The binder, a nanobody, covers a patch of helices and neighboring loops on a DM2 domain-containing protein from seed plants. Nonpolar and aromatic side chains share this surface with polar and positively charged ones.

Target sequence: MSRVFGGCRVLMAAAKAEAASPAPEKMKSGLLKPQSISPALKKFVGVPEISRNEAVKKIWEHIKLNQLQDPANKRQIHCDDKLKSILDGRDKVGMFEISGLLASHFPKRK

Starting nanobody: DVQLVESGGGLVQPGGSLRLSCAASESSFFIFFMAWYRQGPGEQRELVAVIDAGGRTEYADSVKGRFTISRDNAKNMVYLLMSNLRPEDTAVYYCNRVDYEPWGQGTQVTVSS

In silico complex, binder last:
């Protein structure tokens, strides 16, 4: 490929970072689409709208950062005050319960 | 460094059934939304079914009523039960979490008369 195109695209093609996220999926799904959220969840995630998948990602980041997994049972989460505010006040939750407990913070499916 | 392994594909006649399996090396992978995708010859990879950690499911219109995604959190497994298979379901099927870049090898499903 010749260099006559004016950009240094050939040189950059070898170098660069992944801006390559997966192609957006066009499922008509409340699970993947950003939706308005409750005030409590908005305070936790810091944005006015978020998809359910992205909310779970934010919660898991918080869990890992604060080491909230039970060391004897990594499937169990010991909620801090921030998590209690969005997980029905629970002191402990199973890791696979989180998405179900978040449902009350999102609009109901009709 | 999570490894995803799809299995259960094969050659099947129209109207037949297959169950695909997806294993991951770490259970924390399954706290995210898991999905099955497929890529037919010369086509873009498309999302087929998605399941959240609590078991809520959603499906592409082309497979509703015929495919069932499920999970077994104790075994770190996700499944796709495909029934009433049609030739247009022929594809390589991949499991992955939504928005994760590395892909497994996939498993080939071929539906031919």
């Amino acid at each position: 490929m010749s260099r006559v195109f004016g950009g240094c695209r050939v040189l950059m093609a070898a170098a660069k970072a992944e801006a390559a996220s997966p192609a957006p999926e066009k499922m008509k799904s409340g699970l993947l689409k950003p939706q308005s959220i409750s005030p409590a969840l908005k305070k936790f995630v810091g944005v006015p709208e978020i998809s359910r998948n992205e909310a779970v990602k934010k919660i898991w980041e918080h869990i890992k950062l604060n080491q909230l997994q039970d060391p004897a049972n990594k499937r169990q989460i010991h909620c801090d005050d921030k998590l209690k505010s969005i997980l029905d006040g629970r002191d402990k939750v199973g890791m696979f319960e989180i998405s179900g407990l978040l449902a009350s913070h999102f609009p109901k499916r009709k | 460094d999570v490894q995803l392994v799809e299995s259960g594909g094969g050659l099947v006649q129209p109207g037949g059934s297959l169950r695909l399996s997806c294993a991951a090396s770490e259970s924390s992978f399954f706290i995210f939304f898991m999905a099955w995708y497929r890529q037919g010859p010369g086509e873009q990879r498309e999302l087929v079914a998605v399941i959240d950690a609590g078991g809520r499911t959603e499906y592409a219109d082309s497979v509703k009523g015929r495919f069932t995604i499920s999970r077994d959190n104790a075994k770190n497994m996700v499944y796709l039960l495909m029934s009433n298979l049609r030739p247009e379901d022929t594809a390589v099927y991949y499991c992955n979490r939504v928005d994760y870049e590395p892909w497994g090898q996939g498993t080939q499903v071929t539906v031919s008369s």

All structures and outcomes here come from a model's prediction of the interface, and none has been confirmed by experiment. Numbering runs sequentially along each chain, without an antibody scheme. Every change is in the binder, and each mutant is compared with the working design, the best so far.

## Mutant 1

Problem: How does F33Q/A53Y, spanning CDR1 and CDR2, compare with the starting design?

Solution: It ranks lower. Binder Phe33 lies against target Leu31, Arg52 and Asn53, while binder Ala53 only grazes target Phe96 and Ser99. The mutant cannot be placed reliably, so lost nonpolar contact and crowding by tyrosine are both just possibilities.

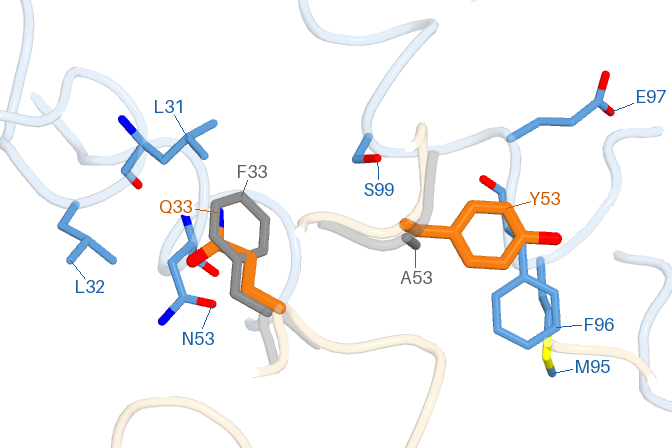
F33Q/A53Y is overlaid on the earlier pose near target Leu31, Asn53 and Phe96, with old side chains gray, new ones orange and target residues blue. Throughout, dashed lines are the polar contacts of just the one model drawn; a bond that most other predictions lack is treated as absent in the text.

## Mutant 2

Problem: What follows from S27L/D52Y/V98R, one change in each CDR?

Solution: The calculation disfavors it, and its position on the target is uncertain. Binder Ser27 and Asp52 make only glancing contacts, but Val98 rests on target Leu32. A long, charged arginine may suit that leucine poorly, though any of the changes could be responsible.

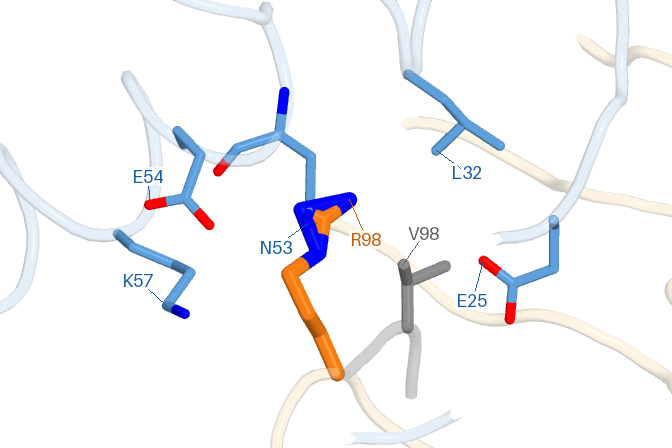
V98R is overlaid on the earlier pose near target Leu32, Asn53 and Lys57.

## Mutant 3

Problem: Does Y59F in CDR2 make a difference?

Solution: Predicted affinity stays about the same. Either ring just brushes target Met27, so the tyrosine hydroxyl appears to add little. The working design keeps Tyr59.

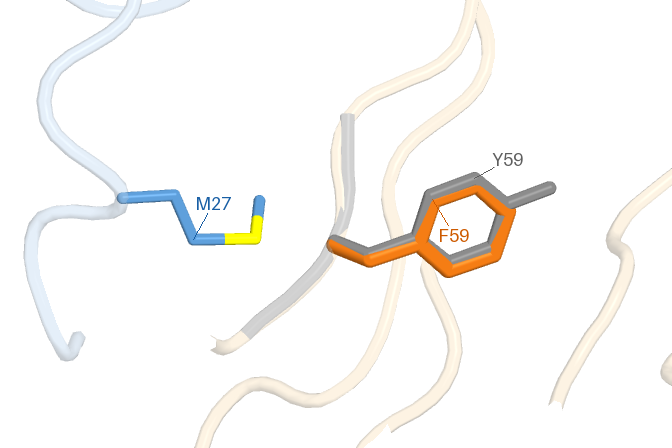
Y59F is shown beside target Met27, with the old binder overlaid on the new pose.

## Mutant 4

Problem: How does F33I/D99G, in CDR1 and CDR3, fare?

Solution: It comes out ahead in the prediction and becomes the working design. Binder Ile33 keeps the contact with target Leu31 and the backbone hydrogen bond to Asn53, and trades Arg52 for the nonpolar Leu32. Binder Asp99 sits near the like charge of target Glu54, whereas Gly99 is uncharged and forms a backbone hydrogen bond to target Lys57.

The pose shifts, bringing binder Ser27, Ser28 and Ile31 against target Phe96, Met95 and Val56, respectively. Binder Arg56 moves away from the like-charged target Arg52, and binder Asn73 leaves Phe96. Closer nonpolar fit and less repulsion may both contribute.

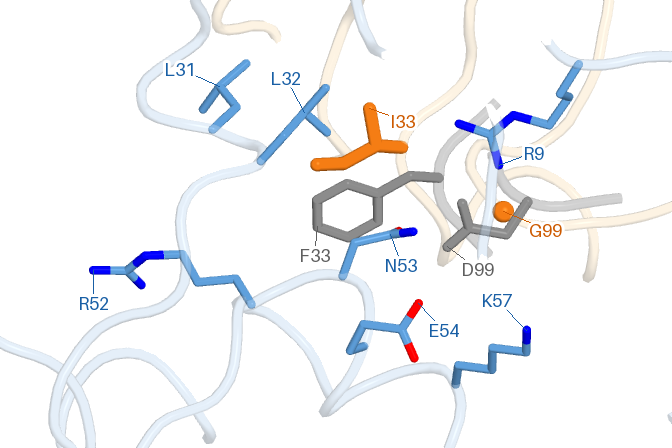
F33I/D99G is shown with target Leu31, Leu32, Asn53, Glu54 and Lys57.

## Mutant 5

Problem: What does the CDR2 pair R56N/E58F do?

Solution: Predicted affinity decreases, and no dependable pose emerges. Binder Arg56 touches target Leu31 but lies near the like charge of Arg109. Binder Glu58 hydrogen-bonds to target Ser29 and the backbone of Gly30 and Leu31. Phenylalanine cannot make those bonds, which may outweigh any relief of repulsion.

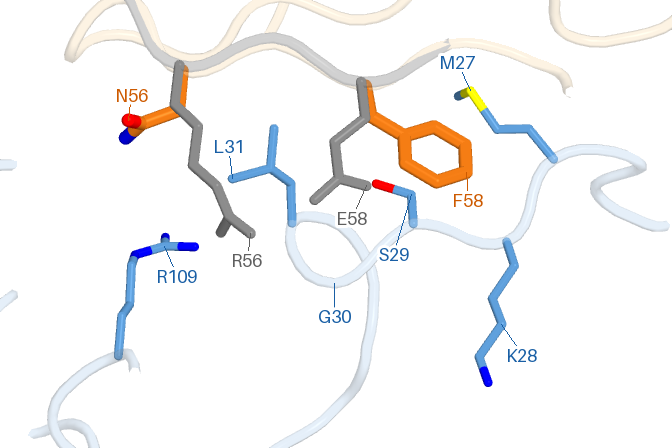
R56N/E58F is overlaid on the earlier pose near target Ser29, Gly30, Leu31 and Arg109.

## Mutant 6

Problem: Where does S28I/A53Q, in CDR1 and CDR2, rank?

Solution: It ranks below the working design. Binder Ile28 keeps serine's contact with target Trp60 but loses Met95, and binder Gln53 only skims target Val56 and Ser99. The pose moves: binder Phe30 reaches target Arg75, but Ser27 and Ile31 leave target Phe96, and Ile33 leaves target Leu32. The added bulk may unseat CDR1.

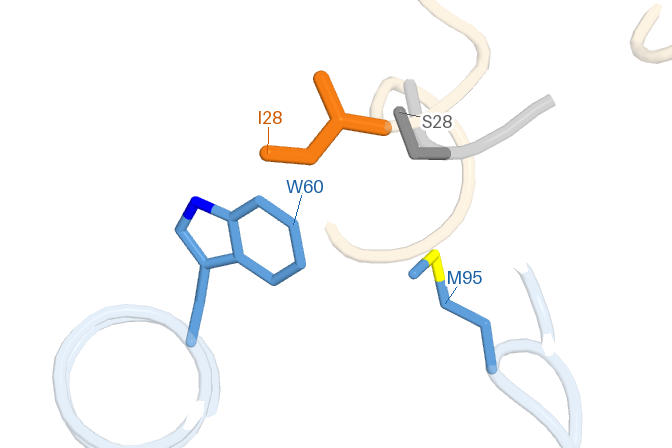
S28I is shown with target Trp60 and Met95.

## Mutant 7

Problem: What is the effect of E58I alone in CDR2?

Solution: Predicted affinity decreases sharply, and the model cannot settle on a pose. Isoleucine removes the carboxylate that bonds to target Ser29 and the adjoining backbone. This single change suggests that the site needs a hydrogen-bond acceptor.

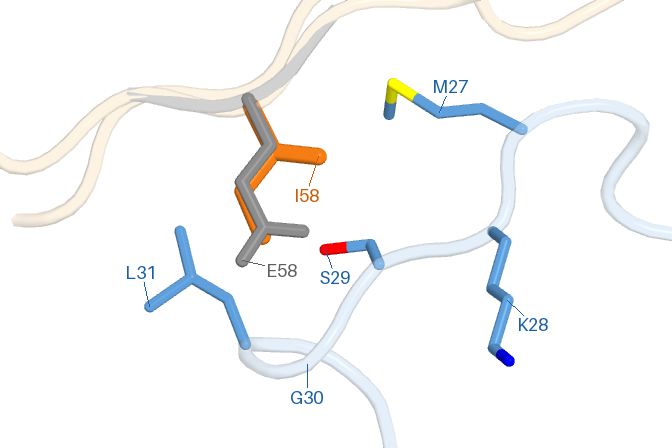
E58I is overlaid on the earlier pose near target Ser29, Gly30 and Leu31.

## Mutant 8

Problem: How does F32A/V50A/D52Y, across CDR1 and CDR2, compare?

Solution: It comes out far behind in the prediction, with no trustworthy placement. Binder Phe32 covers target Val56, Lys57 and Trp60, and binder Val50 meets target Met27. Alanines would strip away much of that contact, while tyrosine adds bulk where binder Asp52 touches target Leu31. The effects cannot be separated.

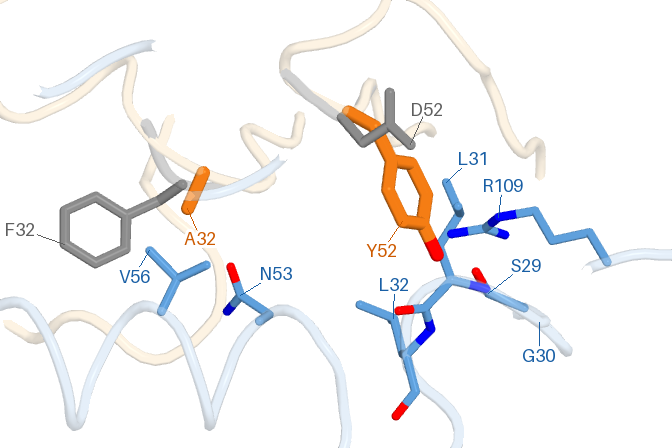
F32A/D52Y is overlaid on the earlier pose near target Leu31, Val56 and Arg109.

## Mutant 9

Problem: What happens with A53V alone in CDR2?

Solution: The calculation strongly favors it, and Val53 joins the working design. The alanine grazes target Ser99, and the valine lightly touches Phe96 as well. A compact nonpolar group may suit this edge, but such faint contacts do not explain so large a gain.

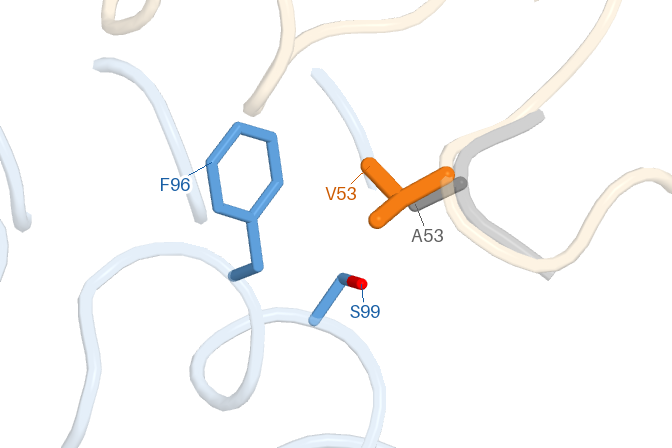
A53V is shown with target Phe96 and Ser99.

## Mutant 10

Problem: What comes of shortening CDR1 and CDR2 side chains with S28G/E58D?

Solution: The mutant ranks far lower. Binder Gly28 loses target Trp60 and hardly reaches Met95. Binder Asp58 still hydrogen-bonds to target Ser29 but gives up the backbone bonds to Gly30 and Leu31. Both changes shed contacts, so this mutant alone cannot show which matters.

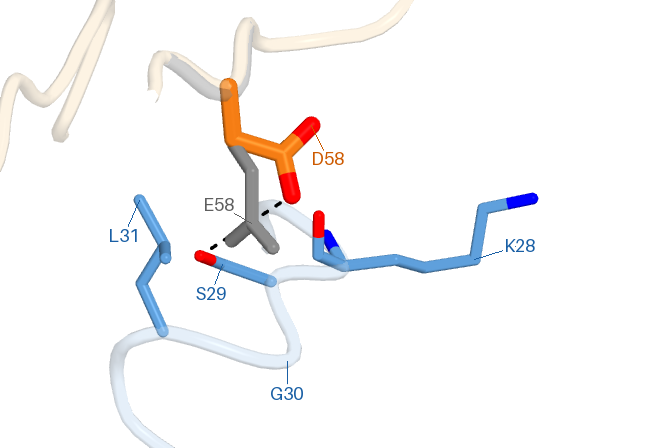
E58D is shown near target Ser29, Gly30 and Leu31, with the old binder overlaid on the new pose.

## Mutant 11

Problem: How does I33D/V53L/Y59N, in CDR1 and CDR2, perform?

Solution: It is heavily disfavored by the calculation. Binder Asp33 keeps the backbone bond to target Asn53 but loses Leu31 and Leu32. Binder Leu53 makes fuller contact with target Phe96 and Ser99, while Asn59 has no lasting partner. Other binder contacts with target Met95, Leu31 and Gly30 also disappear. Placing a charge beside the leucines is a plausible cause, though not an isolated one.

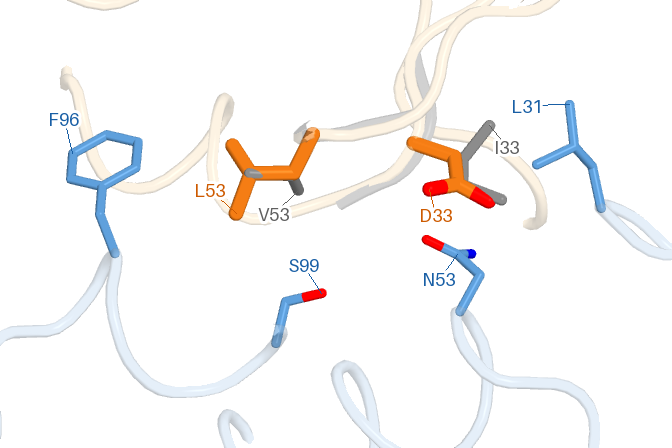
I33D/V53L is shown near target Leu31, Asn53, Phe96 and Ser99, with the old binder overlaid on the new pose.

## Mutant 12

Problem: What does I31V/Y100W, in CDR1 and CDR3, do to the ranking?

Solution: It ranks much lower. The shorter binder Val31 retains target Trp60, Met95 and Phe96 but misses Val56. Binder Trp100 loses tyrosine's contact with target Lys57. Hydrogen bonds from binder Ser27 to target Arg75 and from the binder Val98 backbone to target Asn53 also vanish, suggesting a looser fit for both loops.

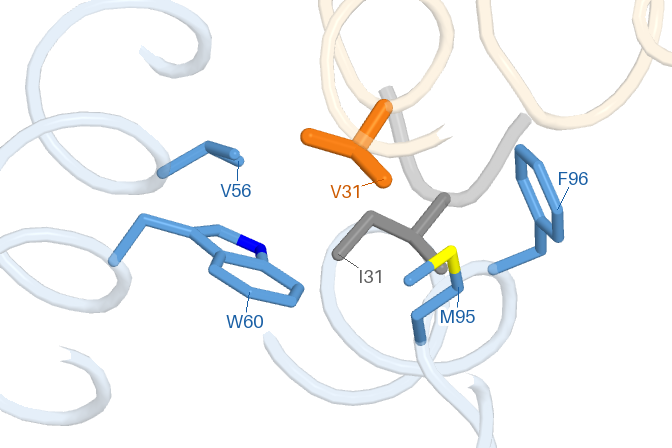
I31V is shown with target Val56, Trp60, Met95 and Phe96.

## Mutant 13

Problem: How does S28N/F30W/Y100R, again in CDR1 and CDR3, fare?

Solution: Predicted affinity decreases steeply, and the pose is unresolved. Binder Ser28 rests on target Trp60 and Met95, and binder Phe30 on target Phe96, so larger replacements may crowd this patch. Arginine would also put a positive charge where binder Tyr100 meets target Lys57. Neither explanation is tested separately.

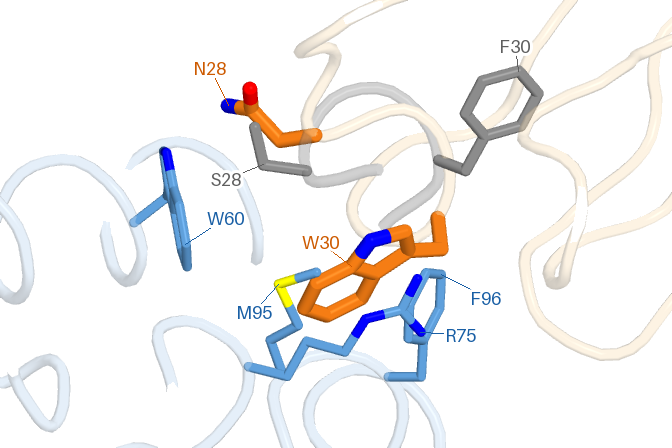
S28N/F30W is overlaid on the earlier pose near target Trp60, Arg75, Met95 and Phe96.

## Mutant 14

Problem: What results from F29A/G54D/E58D, in CDR1 and CDR2?

Solution: Predicted affinity increases, and all three changes enter the working design. Binder position 29 has no steady target contact before or after. Binder Asp54 forms a salt bridge with target Arg109, where glycine had no partner. Asp58 again keeps target Ser29 while losing the backbone bonds, and binder Asp52 leaves target Leu31.

The salt bridge is a likely contributor, though it is not isolated. Since E58D is tolerated here, S28G becomes the stronger suspect in mutant 10.

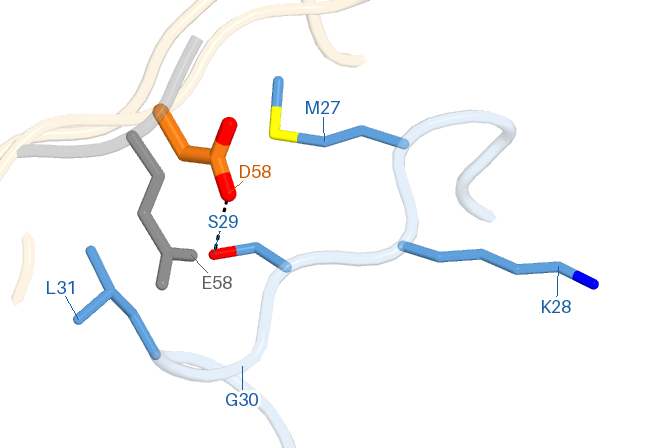
E58D is shown with target Ser29, Gly30 and Leu31.

## Mutant 15

Problem: How does the CDR1 pair S28V/F32W compare?

Solution: It falls well behind in the prediction. Binder Val28 keeps target Trp60 and Met95, while binder Trp32 keeps target Lys57 and Trp60 but loses Val56. Binder Ser27 and Phe30 come off target Phe96, and Tyr100 comes off Lys57. The larger side chains may prop the loops away from the surface.

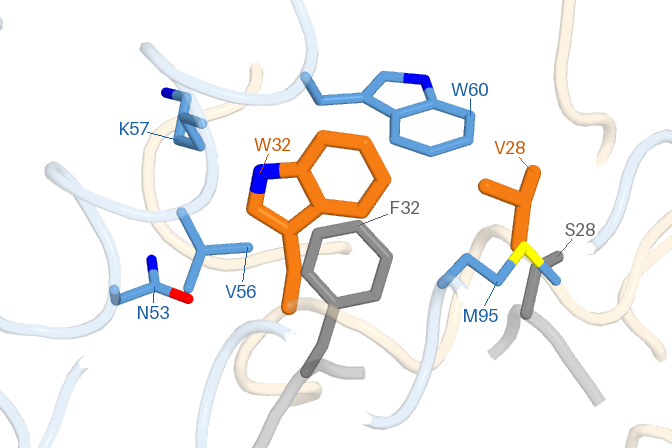
S28V/F32W is shown with target Val56, Lys57, Trp60 and Met95.

## Mutant 16

Problem: What is the effect of D58L alone in CDR2?

Solution: The calculation strongly disfavors it. Binder Leu58 exchanges the hydrogen bond to target Ser29 for nonpolar contact with Met27 and Leu31. The pose shifts, and although binder Asp52 regains Leu31, Arg56 loses it, and binder Ile33 and Val98 both lose target Leu32. The polar bond appears to help hold the interface in register.

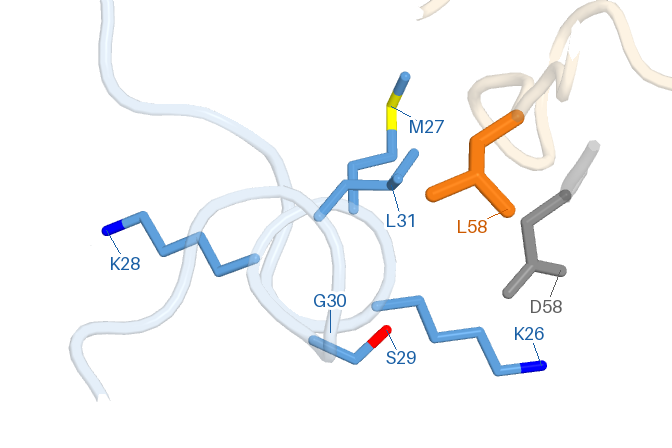
D58L is shown with target Met27, Ser29 and Leu31.

## What the target wants

The best design is mutant 14, which carries F29A/F33I/A53V/G54D/E58D/D99G. It ranks far above the start, and its interface is predicted with confidence.

Final nanobody: DVQLVESGGGLVQPGGSLRLSCAASESSAFIFIMAWYRQGPGEQRELVAVIDVDGRTDYADSVKGRFTISRDNAKNMVYLLMSNLRPEDTAVYYCNRVGYEPWGQGTQVTVSS

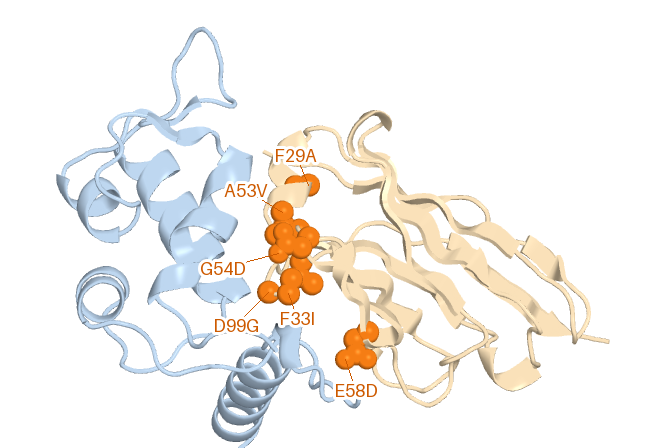
The final complex shows the target in pale blue and the binder in pale orange, with side chains that differ from the start as orange spheres.

The predictions favor a close-fitting nonpolar core. Binder Phe30, Ile31 and Phe32 together cover target Val56, Trp60, Met95 and Phe96, while binder Ile33 and Val98 meet the patch formed by target Leu31 and Leu32. Valine is favored at binder position 53, for reasons the contacts leave unclear.

Around that core, the predictions favor a carboxylate, Asp or Glu, at binder position 58 to hydrogen-bond with target Ser29. The best design also pairs binder Asp52 and Asp54 with target Arg109, and sets uncharged Gly99 and Tyr100 against target Lys57.

The clearest thing to avoid is a nonpolar side chain at binder position 58. On weaker evidence, drawn from combined changes, the calculation also disfavors replacing binder Ser28, resizing the side chains at 30 to 32, placing polar or charged groups at 33 or 98, and putting tyrosine at 52 or anything larger than valine at 53.